# Fitting a nanobody to a DUF2249 protein

The surface this nanobody covers, on a bacterial DUF2249 domain-containing protein, consists of two helical stretches and a proline-bearing loop. Hydrophobic side chains lie among acidic ones, offering both greasy packing and polar partners.

The target sequence: MAEETVIDVQGLDPPEPMERILEALEILGPDASLRVKIHREPFPLYTILQDSGFEYRIDPGSESLFELVITKKT

The starting nanobody (VHH): QVQLVESGGGLVQPGGSLRLSCAASGFTSSNYMFNWYRQVPGQGLEWVTSIIGRSPAMYADSVKGRFTVSRDNPKSTVSLQMNSLKPEDTGVYYCMAIHVLRASNKHWGQGTQVTVSS

Predicted structure:
Amino acid sequence: MAEETVIDVQGLDPPEPMERILEALEILGPDASLRVKIHREPFPLYTILQDSGFEYRIDPGSESLFELVITKKT
Amino acid sequence: QVQLVESGGGLVQPGGSLRLSCAASGFTSSNYMFNWYRQVPGQGLEWVTSIIGRSPAMYADSVKGRFTVSRDNPKSTVSLQMNSLKPEDTGVYYCMAIHVLRASNKHWGQGTQVTVSS
């Protein structure tokens, strides 16, 4: 079964949202996904994800403006 | 192993400029997020700027328009150009790097002193 980890970085000041996301990705398993609750799209992250073998999508959030979902490319 | 050495600090009058350098040895690819922090007297450690990948740098509000971070990957250096310096910019400036795939391992430099005083 696919595993999903959820982290919440809402209300954190730069650079902490980025650091938290990167730390979570370090331990993310090959079949797992990371869901990030966030108030702003983290545009600086997107090219890093693409260059490092990750995929991502943005979902609308129920408690945040955005939910960023990150998975490793197959 | 990544090692970071800051340089370029000193004493400067208000309105002056300084350019700090962070020499990184061991690795300087775009796979690192580079950060500048400062320890201002009477305050905790304050984030100043970050540069990651090919994206525009991020800056703390207190330094926007005055400070510019840049990276020279062939020279393994990250620079911080500080213009229009104010006494409140006084502090010890630290370079910090995180590999984007090994982000739990933060690499800190030793710091360089910046003093803005007339």

All structures here are computed, and every effect on binding is predicted from them rather than measured. Residues are numbered sequentially along each chain, not by an antibody scheme. Swaps are always in the nanobody, and each variant is built from and compared with the best design so far.

## CDR1 and CDR3 along the glutamate-rich helix

What does L101F+S104N do in CDR3, where L101 grazes target E26, S52 and F54, and S104 hydrogen-bonds to E26 through backbone and side chain? The variant is predicted to bind worse. It has no reliable modelled placement, so contacts cannot show which swap is responsible.

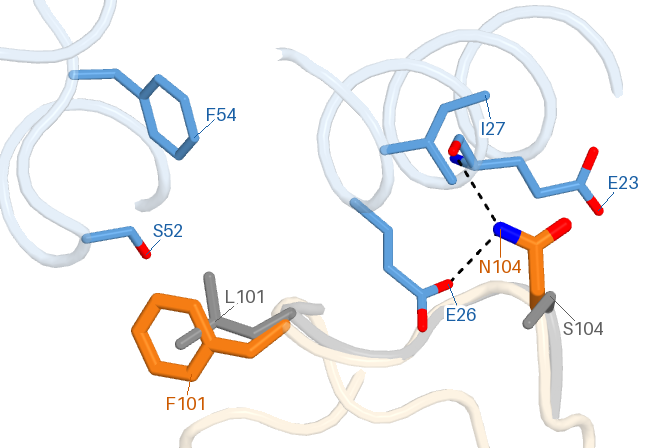
L101F+S104N near target E26, S52 and F54, with old side chains gray, new ones orange and target residues blue. These views use one predicted model apiece and draw its polar contacts as dashes; only those that persist from model to model count as bonds in the text.

N35 in CDR1 brushes target P15, while I98 in CDR3 rests against target E19. How does N35Q+I98T fare? It is about as likely to bind, by the model, and is not kept. Q35 packs against P15 and hydrogen-bonds to E19, and binder L101 meets target F54. However, T98 makes no lasting contact and binder K106 loses its salt bridge to E19, so gains and losses may cancel.

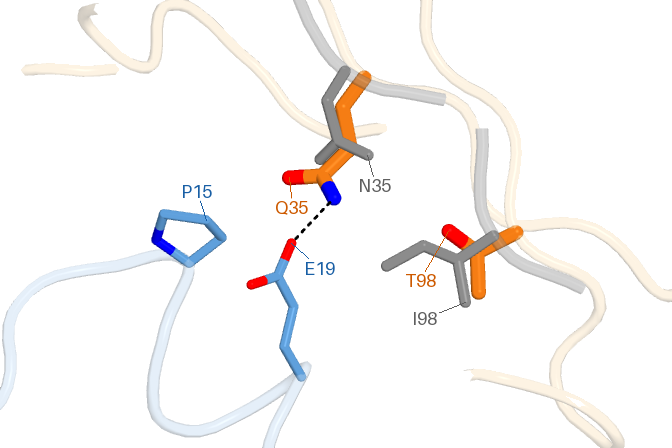
N35Q+I98T beside target P15 and E19.

What about M33F+F34V+I98M+N105E, given that M33 in CDR1 touches target M18, I98 touches target E19, and neither F34 nor N105 makes steady contact? This variant is predicted to bind better and becomes the best design so far. F33 spreads across target P15, M18 and L22, and M98 reaches L22 as well as E19. V34 and E105 stay off the interface. Binder N35 settles against P15, and binder K106 moves its salt bridge from E19 to target E23. The aromatic ring and flexible methionine plausibly cover the hydrophobic surface more fully, though no single swap can take the credit.

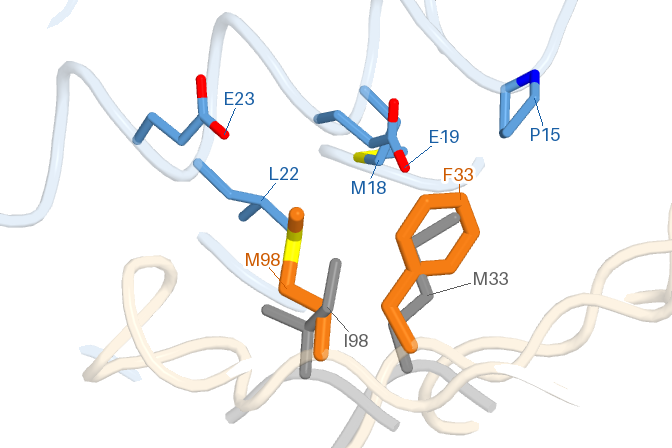
M33F+I98M with target P15, M18, E19, L22 and E23.

With N35 now against target P15, and V100 in CDR3 against target L22 and I48, what follows from N35K+V100P? Binding is far less likely, by the model, and no dependable complex emerges. Lysine may bury a charge, or proline may distort the loop.

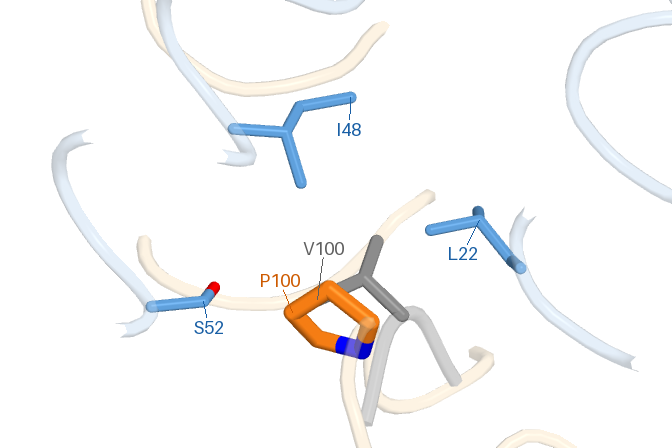
V100P near target L22, I48 and S52.

## CDR2 and CDR3 across both helices

S55 in CDR2 lies against target P44 and hydrogen-bonds to its backbone. What does S55A change? Predicted binding stays about the same, and serine is retained. Alanine keeps the packing without the hydrogen bond, suggesting that this bond adds little.

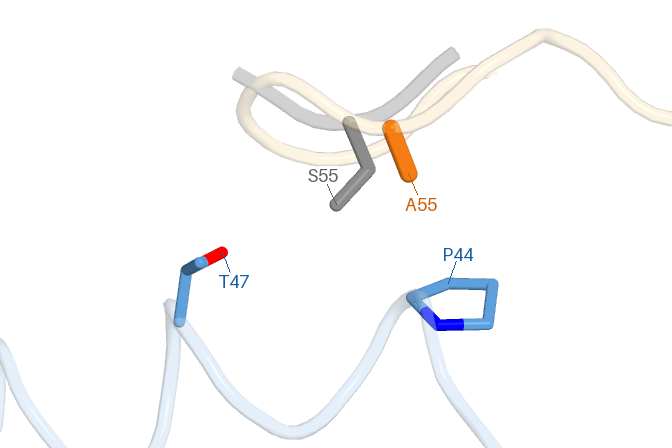
S55A beside target P44 and T47.

How does V100I+L101I do, when V100 packs against target L22 and I48, and L101 now leans on target S52? It is more likely to bind, by the model, and both swaps carry forward. Yet I100 only skims L22 and I48, and I101 only skims target E26 and S52. The contacts do not explain the gain.

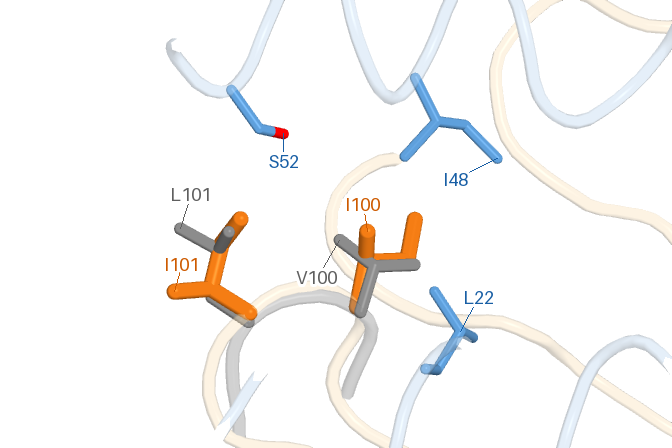
V100I+L101I with target L22, I48 and S52.

What comes of S50T+S55R+I101L+S104I? Beforehand, S50 in CDR2 grazes target P15, I101 grazes target E26 and S52, and S55 and S104 hydrogen-bond to target P44 and E26, respectively. The variant is predicted to bind far worse. T50 and L101 remain marginal, R55 bonds to the backbone of target F43, and I104 packs against target E23 and E26, keeping only its backbone bond. Binder Y37 gains a bond to target E19, and binder I100 packs against target I48. But the salt bridge from binder R54 to target D51 disappears, as does binder M98's contact with E23. The lost polar interactions may outweigh the gains.

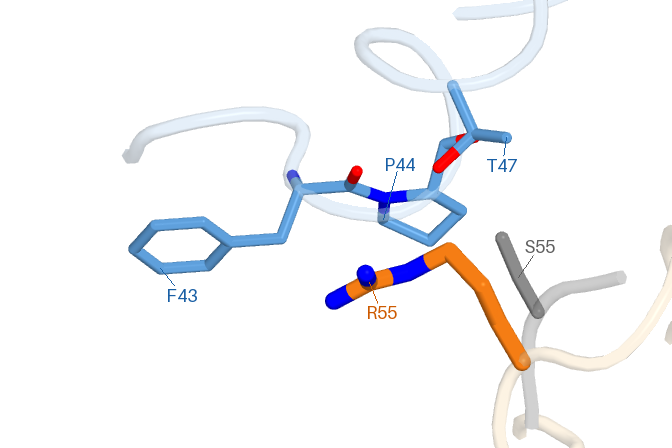
S55R near target F43, P44 and T47.

What if S55F+S104N replaces just those serines bonded to target P44 and E26? The result is far less likely to bind, by the model, with no trustworthy placement. Either larger side chain could be disturbing the fit.

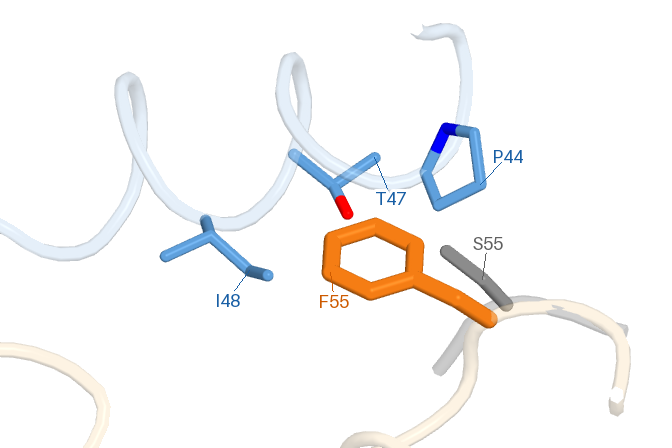
S55F, laid onto the earlier design's pose, with target P44, T47 and I48.

I52 in CDR2 covers target M18 and I48. A103 in CDR3 nestles against target L22 and E23, its backbone bonded to target E26. Where does I52V+A103V lead? Predicted binding is far worse, and the complex is uncertain. Valine could leave a gap at 52, crowd the helix at 103, or both.

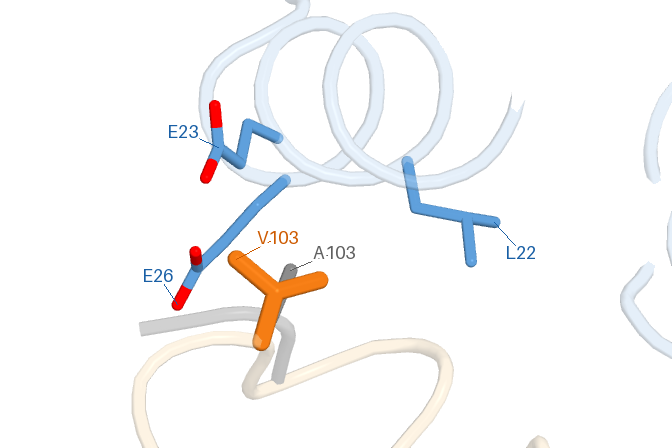
A103V beside target L22, E23 and E26.

## Around target E26 and P44

What happens with S104G alone, at the serine that holds target E26 by both backbone and side chain? The variant is predicted to bind worse. Glycine preserves the backbone bond, and binder Y37 gains a bond to target E19, but the serine's hydroxyl is gone. That hydroxyl probably matters, although glycine may also loosen the loop.

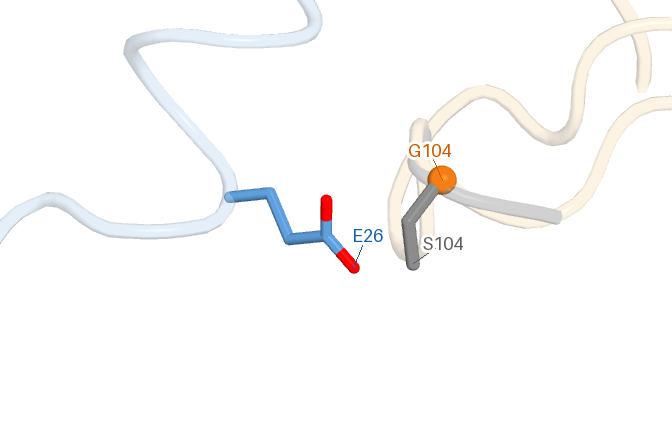
S104G next to target E26.

And A103L alone, at the alanine tucked against target L22 and E23? It is far less likely to bind, by the model. No convincing arrangement appears, and the likely reason is that leucine overfills a space suited to a methyl group.

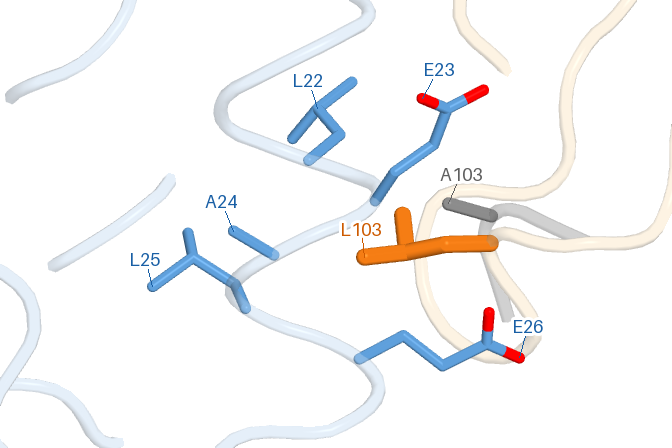
A103L, laid onto the earlier design's pose, with target L22, E23 and E26.

S29 in CDR1 has no lasting target contact, while S55 bonds to target P44. What is the effect of S29I+S55A? Predicted binding is essentially unchanged, and neither swap is kept. I29 finds no partner, A55 still rests on P44, and binder Y37 bonds to target E19. Again, the serine's bond looks dispensable.

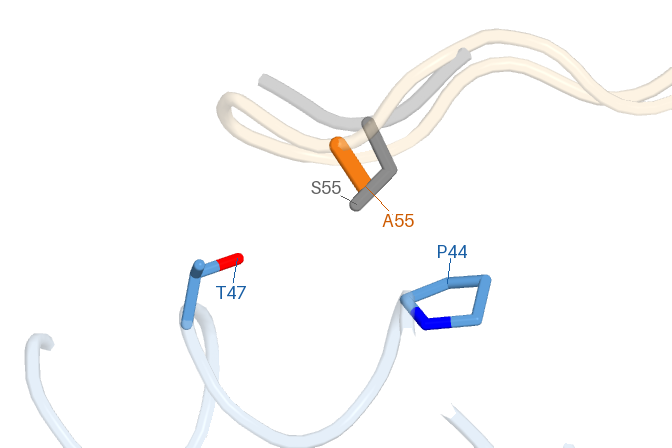
S55A with target P44 and T47.

How does S55N fare at that same contact with target P44? It is predicted to bind better and becomes the best design so far. Asparagine keeps the packing and the bond to P44's backbone while adding a hydrogen bond to target T47. Binder Y37 also bonds to target E19, and binder I100 packs against target I48. The amide probably helps by bridging partners that serine is too short to span.

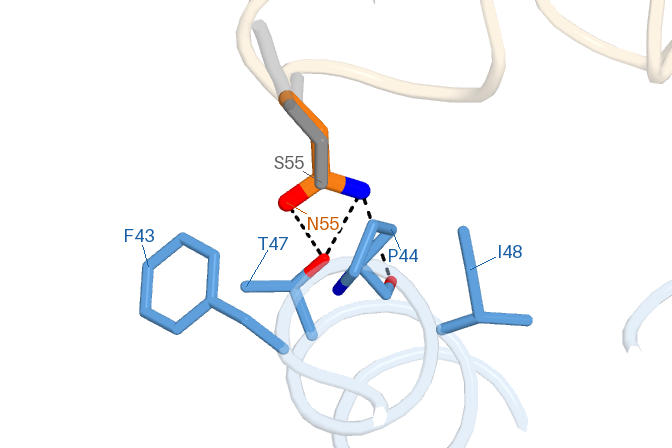
S55N among target F43, P44, T47 and I48.

## Target L22, E23 and their surroundings

What does A103F do where alanine meets target L22 and E23? The variant is predicted to bind far worse and finds no settled position. As with leucine, crowding against the helix is the natural inference.

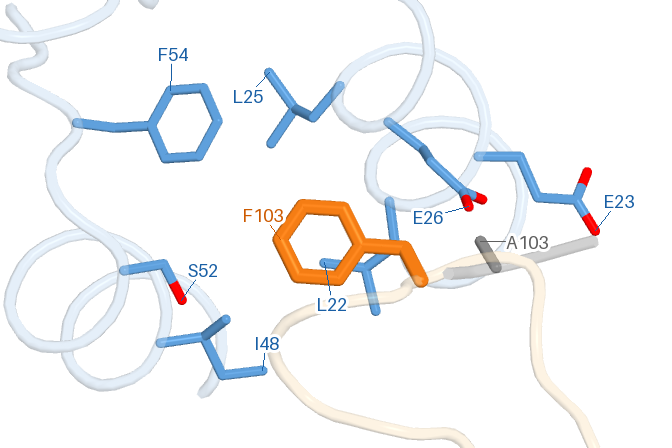
A103F near target L22, E23, E26 and I48.

N35 rests on target P15, and K106 in CDR3 forms a salt bridge with target E23. What about N35S+K106F? It is less likely to bind, by the model. S35 hardly reaches P15, F106 has no steady partner, and binder R54 stops packing against target T47. Lost charge pairing and thinner packing may both contribute.

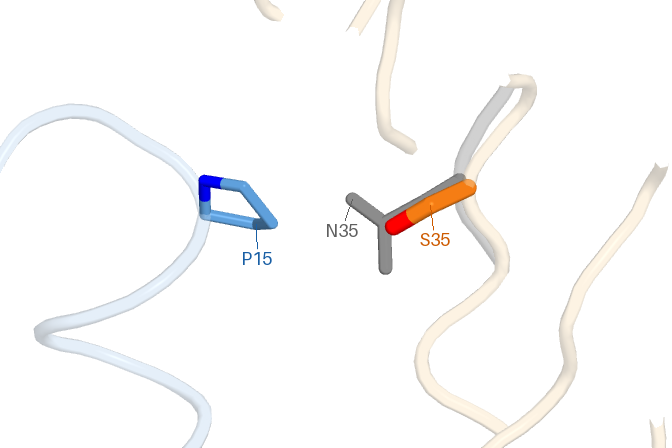
N35S beside target P15.

How does N55Y+I100L+R102K+A103M turn out? Going in, N55 bonds to target P44 and T47, I100 touches target I48, R102 brushes target E26, and A103 sits against target L22 and E23. Predicted binding is far worse, with no reliable complex to inspect. Methionine at 103 fits the pattern of crowding, but the other swaps may share the blame.

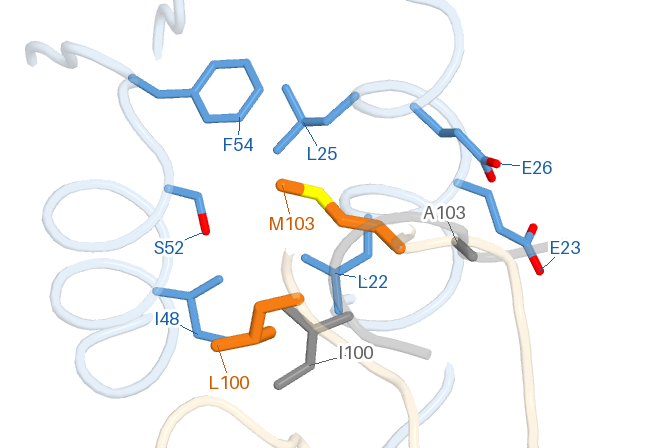
I100L+A103M near target L22, E23, E26 and I48.

## The whole interface

The best design overall carries M33F+F34V+S55N+I98M+V100I+L101I+N105E. It is predicted to bind far better than the start, with a confidently modelled interface.

Its sequence: QVQLVESGGGLVQPGGSLRLSCAASGFTSSNYFVNWYRQVPGQGLEWVTSIIGRNPAMYADSVKGRFTVSRDNPKSTVSLQMNSLKPEDTGVYYCMAMHIIRASEKHWGQGTQVTVSS

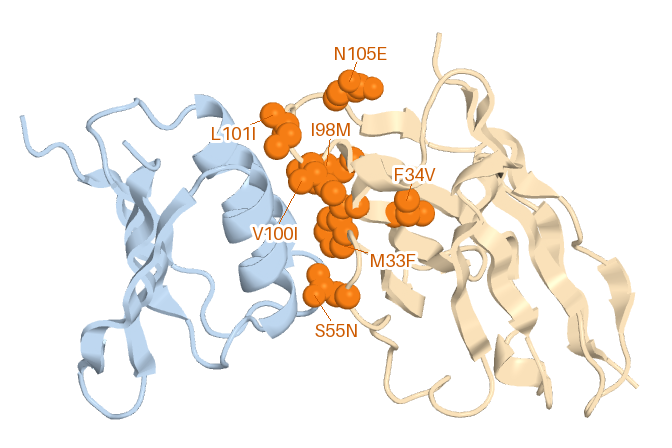
The final complex, with the target pale blue, the binder pale orange and side chains that differ from the start as orange spheres.

The predictions favor broad hydrophobic coverage of target P14, P15, M18, L22 and I48, supplied by the binder's aromatic F33 and W47 and its nonpolar I52, M98 and I100. Of these, F33, M98 and I100 arrive alongside other swaps, so their individual worth is uncertain.

Around that patch, they favor well-matched polar groups, most clearly asparagine at binder 55 for target P44 and T47, and serine at binder 104 for target E26. The binder's Y37, R54 and K106 pair with the target's acidic E19, D51 and E23, respectively.

Above all, the predictions favor keeping alanine at binder 103 and avoiding bulk there. They also argue against removing the hydroxyl at 104. Large side chains at 55, proline at 100, lysine at 35 and the loss of K106 deserve caution too, though that evidence comes only from combined swaps.